Q: A tryptophan on a helix of the target sits among several side chains of the starting binder. What are these two proteins?

A: The target is a fucosyltransferase C-terminal domain-containing protein from a Verrucomicrobiota bacterium, possibly just one domain, and its partner is a 65-residue minibinder. All structures here are modeled, so every effect on binding is a prediction.

Q: Take these sequences, with every swap made in the binder and judged against the incumbent, the best design so far.

Target: MRASNFDWDRVLDEKRGFCSYLHKYADRSVANRTRFFHELNRRKKVDSGGRAMNNMGFEIPGTAGRAKMEFLAKYRFHIAFENRLAPGWTTEKFTDPFEVYSIPIYWGDSRALQWFNPKAFVNVSDFRNFSDCCDYILHLENSREDYAGNRAAGRSGSPPPMVLALHKMASGKARSYPWGMTLKGM

Starting binder: MLEFLFAILNPKAEEILEFVAELFEQDKFNPDSEGNYDIFLDYFKEDKSFDRAFLRFLLRRFRRL

What happens with arginine in place of Leu9, alanine in place of Glu18 and leucine in place of Ala53?

A: Leu9 rests on target Phe116, Ala53 rests on target Thr90, and Glu18 has no lasting partner. Predicted binding is much weaker, with no reliable placement of the binder. A charge beside Phe116 may be costly.

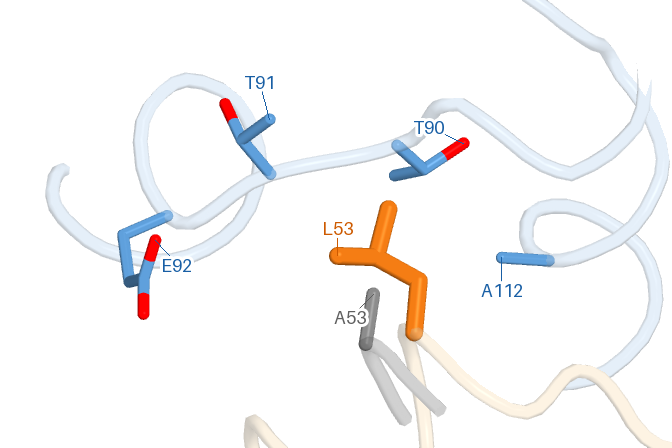
Leucine in place of Ala53, overlaid on the earlier pose near Thr90 and Glu92, with old side chains gray, new ones orange and target residues blue. The close-ups each come from a single predicted structure, whose polar contacts are dashed; the text counts only contacts that most of the models share.

Q: What about aspartate in place of Phe6, leucine in place of Pro11, glutamate in place of Asp51 and tyrosine in place of Arg60?

A: On the target, Phe6 meets Arg175, Pro11 grazes Trp179, Asp51 hydrogen-bonds to Trp115, and Arg60 pairs with Asp96. The mutant is computed to be unfavorable, and its position is uncertain. Losing both aromatic packing and a salt bridge could explain that.

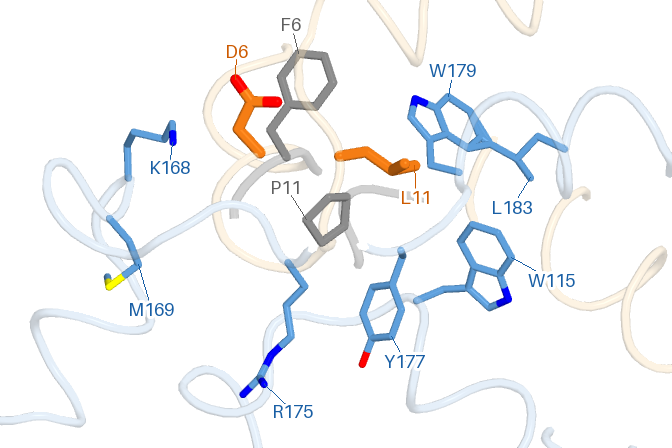
Aspartate in place of Phe6 and leucine in place of Pro11, with target Trp115, Arg175 and Trp179.

Q: And isoleucine in place of Pro11, tyrosine in place of Lys12 and lysine in place of Ala53?

A: Lys12 hydrogen-bonds to target Gln114 and leans on Trp115; Pro11 and Ala53 sit as before. These swaps are predicted to destabilize the complex greatly, leaving no dependable pose. Proline may help start the binder's second helix, though nothing isolates its role.

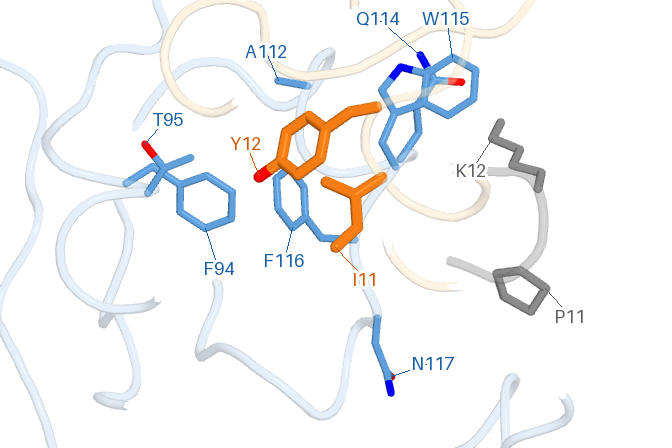
Isoleucine in place of Pro11 and tyrosine in place of Lys12, overlaid on the earlier pose with target Gln114 and Trp115.

Q: Suppose there is isoleucine in place of Leu9, asparagine in place of Ala53 and tyrosine in place of Phe54?

A: Phe54 lies against target Trp115 and Phe116, sharing the latter with Leu9, while Ala53 meets Thr90. Predicted binding is weaker, and the docking is unresolved. The added polar groups may be hard to bury there.

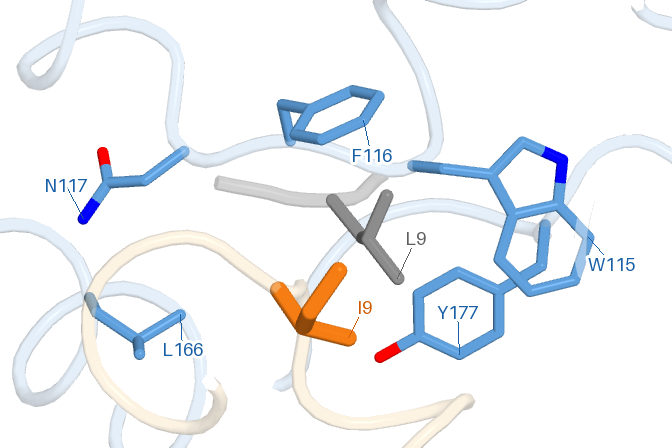
Isoleucine in place of Leu9, with target Trp115, Phe116 and Asn117.

Q: How about leucine in place of Ile8, arginine in place of Glu18 and proline in place of Phe57?

A: Ile8 touches target Phe98 and Ala120, and its backbone bonds to that of Asn117. Phe57 spans target Thr95, Phe98, Glu99 and Phe116; Glu18 is free. The combination is computed to be highly unfavorable, with no trustworthy arrangement. Proline removes a broad contact and probably disrupts the fourth helix.

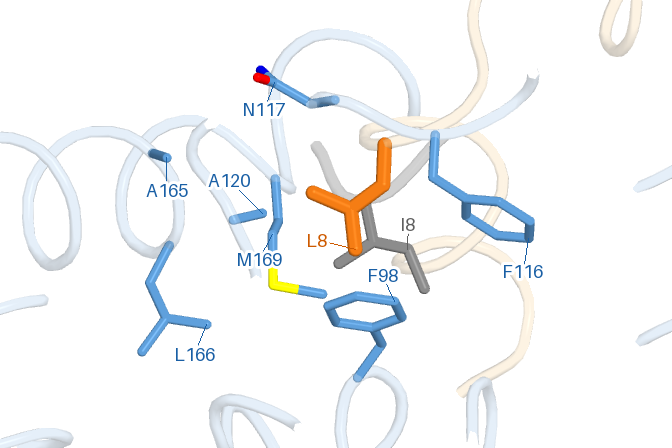
Leucine in place of Ile8, with target Phe98, Asn117 and Ala120.

Q: What comes of leucine in place of Phe24, isoleucine in place of Ala53 and lysine in place of Arg64?

A: Phe24 has no regular target contact, Ala53 meets Thr90, and Arg64 pairs with target Glu99. Predicted binding is stronger, making this the incumbent. The binder shifts, Lys64 keeps the salt bridge, and Ile53 covers target Thr90, Thr91 and Glu92. Its branched shape may fit especially well, since the leucine mutant loses, but both come with other swaps.

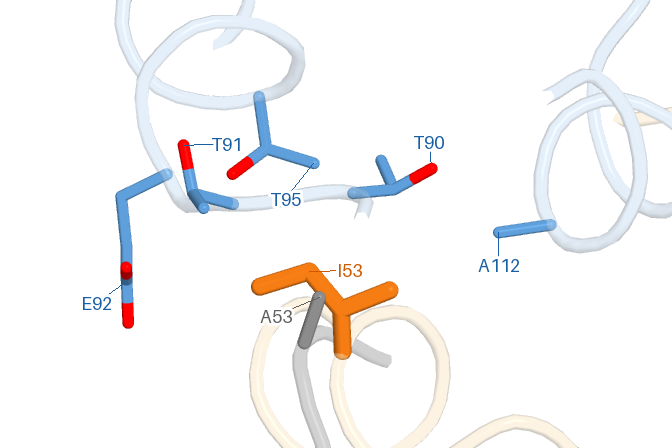
Isoleucine in place of Ala53, with target Thr90, Thr91 and Glu92.

Q: On that background, what about valine in place of Glu3, serine in place of Leu9, asparagine in place of Glu15 and glutamate in place of Lys48?

A: Glu3 skims target residues including Ser4 and Phe6, Leu9 meets Phe116, Lys48 brushes Arg111, and Glu15 is unengaged. Far weaker binding is predicted, without a settled pose. Serine probably cannot supply leucine's nonpolar packing.

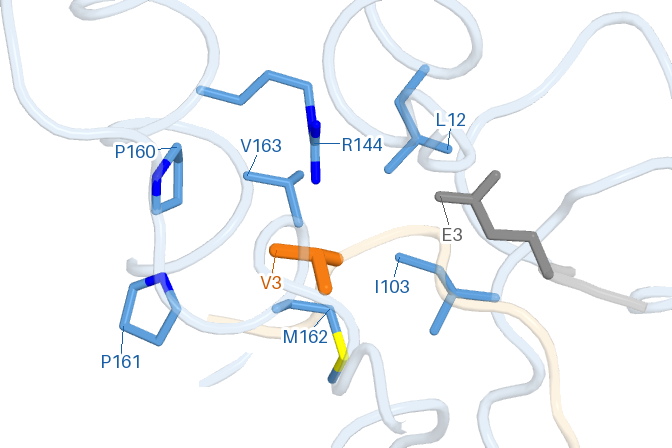
Valine in place of Glu3, overlaid on the earlier pose with target Pro160, Pro161 and Met162.

Q: And serine in place of Ala7, tyrosine in place of Phe44 and proline in place of Ile53?

A: Ala7 touches target Trp8 and bonds through its backbone to Asn117. Ile53 covers the Thr90 patch, and Phe44 has no stable target partner. The mutant is predicted to destabilize the complex severely and cannot be placed reliably. Proline again falls in the fourth helix, a likely source of strain.

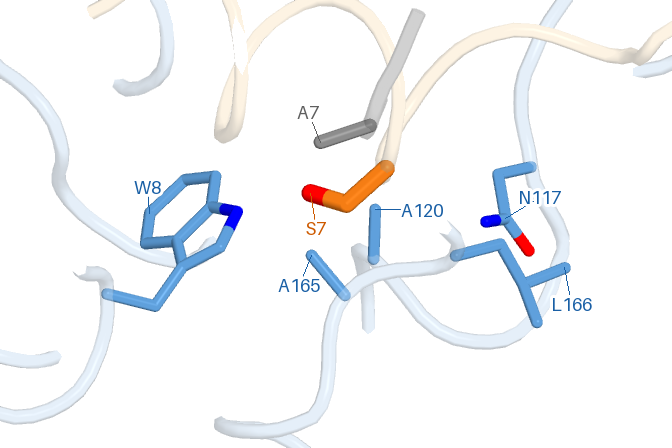
Serine in place of Ala7, overlaid on the earlier pose with target Trp8 and Asn117.

Q: What of threonine in place of Leu9, valine in place of Tyr43 and valine in place of Phe57?

A: Leu9 and Phe57 both meet target Phe116, while Tyr43 stays off the interface. This set is computed to be very unfavorable, and no clear pose emerges. Shrinking both side chains plausibly leaves the aromatic surface poorly covered.

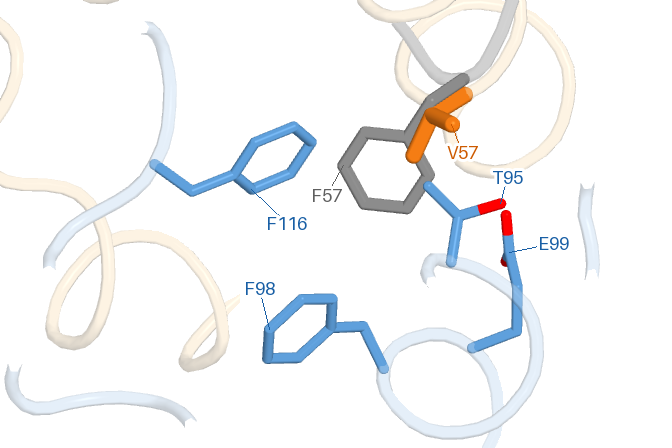
Valine in place of Phe57, overlaid on the earlier pose with target Thr95, Phe98, Glu99 and Phe116.

Q: Now leucine in place of Phe19, phenylalanine in place of Tyr43 and glutamate in place of Lys64?

A: Only Lys64 has a steady partner, target Glu99. Predicted binding is essentially unchanged, so the incumbent stays. Glu64 loses the salt bridge, but the binder moves, Arg60 pairs with Glu99 instead, and Phe44 reaches target Trp115. These gains may offset the loss.

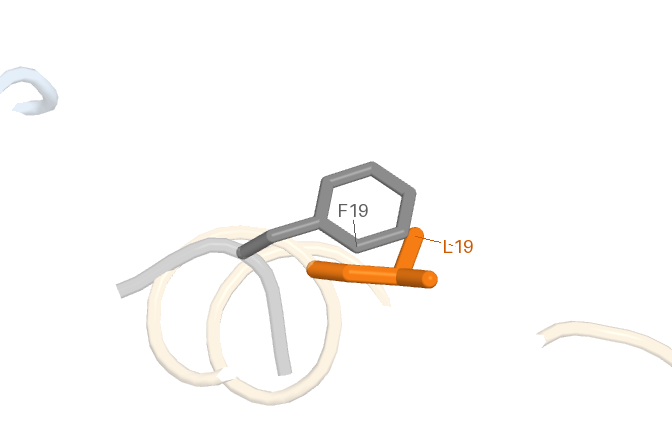
Leucine in place of Phe19, with the old binder overlaid on the new pose and no target residue near enough to draw.

Q: How about methionine in place of Leu9, serine in place of Glu25 and lysine in place of Arg60?

A: Leu9 sits on target Phe116, Arg60 now just brushes Glu99, and Glu25 has no lasting contact. Binding is predicted to be weaker. In the shifted pose, Met9 only skims target Trp115, Phe116 and Asn117, and Lys60 only skims Asp96 and Glu99. With the isoleucine mutant, this suggests that position 9 needs leucine's shape as well as its hydrophobicity.

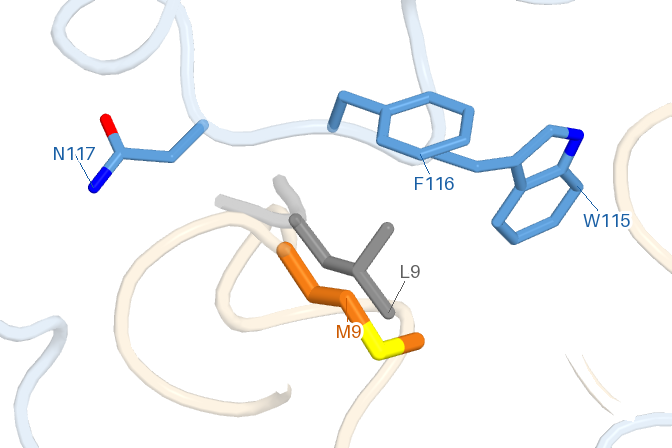
Methionine in place of Leu9, with target Trp115, Phe116 and Asn117.

Q: What happens with serine in place of Asn10, glycine in place of Ala13, leucine in place of Phe54 and lysine in place of Arg56?

A: Asn10 hydrogen-bonds to the target backbone at Gln114 and Trp115, and Ala13 grazes Trp115. Phe54 meets Trp115 and Phe116, and Arg56 pairs with target Glu92. The swaps are predicted to stabilize the complex and are carried forward. As the pose adjusts, Ser10 keeps those bonds and adds one to the Trp115 backbone, Leu54 retains both aromatic partners, and Lys56 loosens from Glu92. Serine's short reach may suit this backbone, though the credit cannot be divided.

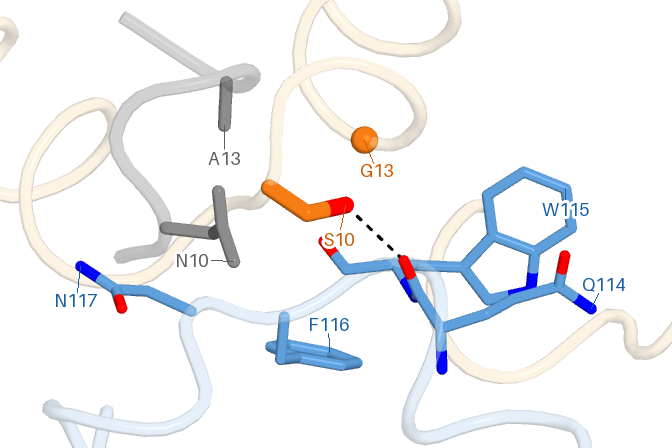
Serine in place of Asn10 and glycine in place of Ala13, with target Gln114, Trp115 and Phe116.

Q: And asparagine in place of Phe6, isoleucine in place of Leu17 and asparagine in place of Lys64?

A: In this incumbent, Phe6 lies against target Lys173 and Tyr177, Leu17 against Trp179, and Lys64 pairs with Glu99. The result is computed to be unfavorable. Asn6 merely grazes Tyr177, and the other two lose their partners. Since an earlier mutant tolerates losing the Lys64 bridge, the lost packing may matter more.

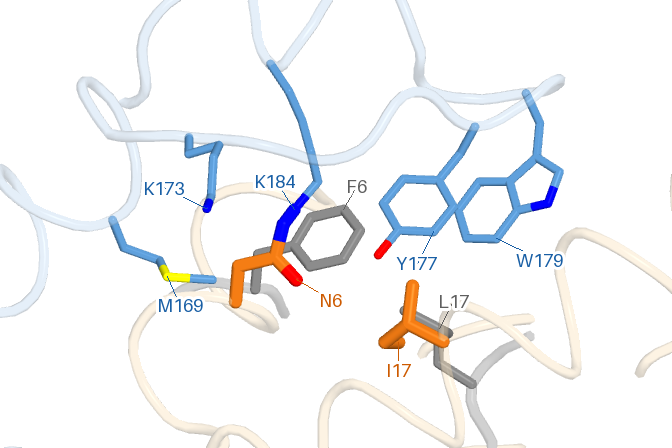
Asparagine in place of Phe6 and isoleucine in place of Leu17, with target Lys173, Tyr177 and Trp179.

Q: What about tryptophan in place of Leu2, histidine in place of Leu9 and isoleucine in place of Ser10?

A: Leu2 touches target Tyr177 and Met186, Leu9 meets Phe116, and Ser10 bonds to the backbone of Gln114 and Trp115. Predicted binding is much weaker, with the binder's location in doubt. Isoleucine cannot make serine's side-chain hydrogen bonds, which may compound the loss of Leu9.

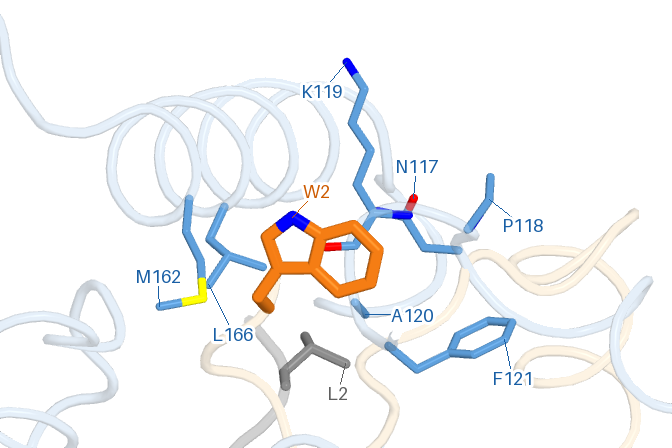
Tryptophan in place of Leu2, overlaid on the earlier pose with target Asn117, Pro118 and Lys119.

Q: Suppose there is tyrosine in place of Met1, aspartate in place of Glu3, alanine in place of Ile8 and arginine in place of Ile53?

A: Met1 brushes target Tyr101 and Met186, and Glu3 hydrogen-bonds to the Asn5 backbone. Ile8 meets target Phe98 and Ala120, and Ile53 covers the Thr90 patch. Together they are predicted to destabilize the complex sharply, and no pose is convincing. Alanine may be too small and arginine too polar for these sites.

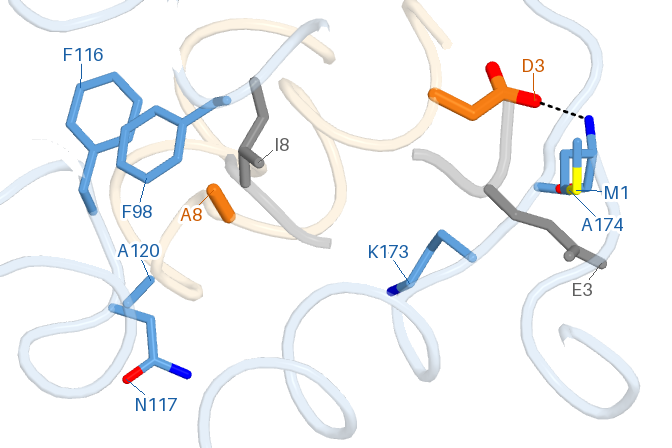
Aspartate in place of Glu3 and alanine in place of Ile8, with target Phe98, Ala120 and Ala174.

Q: How about serine in place of Phe50, isoleucine in place of Asp51 and glutamate in place of Arg61?

A: Phe50 rests on target Trp115 and Asp51 on Ala112, while Arg61 pairs with Glu99 and hydrogen-bonds to Tyr101. The mutant is computed to be favorable and becomes the incumbent. Ile51 takes over packing against Trp115, while Ser50 bonds to that ring through its backbone and touches target Arg111. This arrangement may suit the tryptophan better. Glu61 puts a like charge near Glu99, so its contacts do not explain the gain.

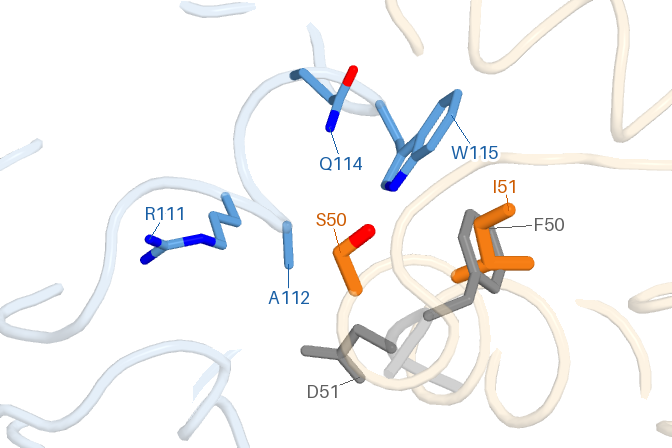
Serine in place of Phe50 and isoleucine in place of Asp51, with the old binder overlaid on the new pose near target Arg111 and Trp115.

Q: And leucine in place of Phe4, valine in place of Ile8 and valine in place of Phe40?

A: Phe4 nestles against target Trp8, Phe98 and Tyr101. Ile8 meets Phe98 and Ala120 and bonds to the Asn117 backbone, while Phe40 has no regular partner. Stronger binding is predicted, and the swaps are kept. Leu4 and Val8 preserve those contacts and Ser50 loses Arg111, leaving the gain unexplained. Position 8 may prefer beta-branching, since the leucine and alanine mutants both lose.

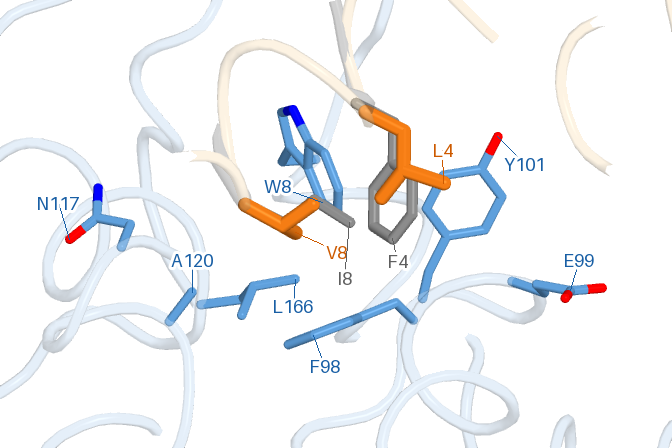
Valine in place of Ile8 and leucine in place of Phe4, with the old binder overlaid on the new pose near target Trp8, Phe98 and Tyr101.

Q: Which design is best overall?

A: That one, with far stronger predicted binding than the start and a confidently modeled interface: MLELLFAVLSPKGEEILEFVAELLEQDKFNPDSEGNYDIVLDYFKEDKSSIRILLKFLLREFRKL

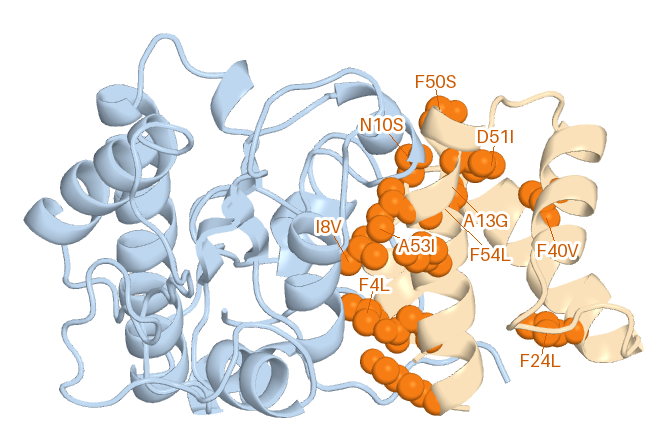
The final complex, with the target pale blue, the binder pale orange and side chains that differ from the start as orange spheres.

Q: What does this target want from a binder?

A: The predictions favor nonpolar cover for its aromatic residues: binder Leu4 and Val8 around Phe98, Leu9, Leu54 and Phe57 on Phe116, Ile51 on Trp115, and Phe6 on Tyr177. They also favor Ile53 on the target's Thr90 loop and a small hydrogen-bonding residue, Ser10, against the backbone of Gln114 and Trp115. Binder Lys56, Arg60 and Lys64 complement target Glu92, Asp96 and Glu99, although individual salt bridges seem expendable.

Because the swaps come in groups, each preference is an inference. The predictions argue against replacing Leu9, shrinking Phe57, putting polar residues at binder positions 6 or 53, and introducing proline into the fourth helix.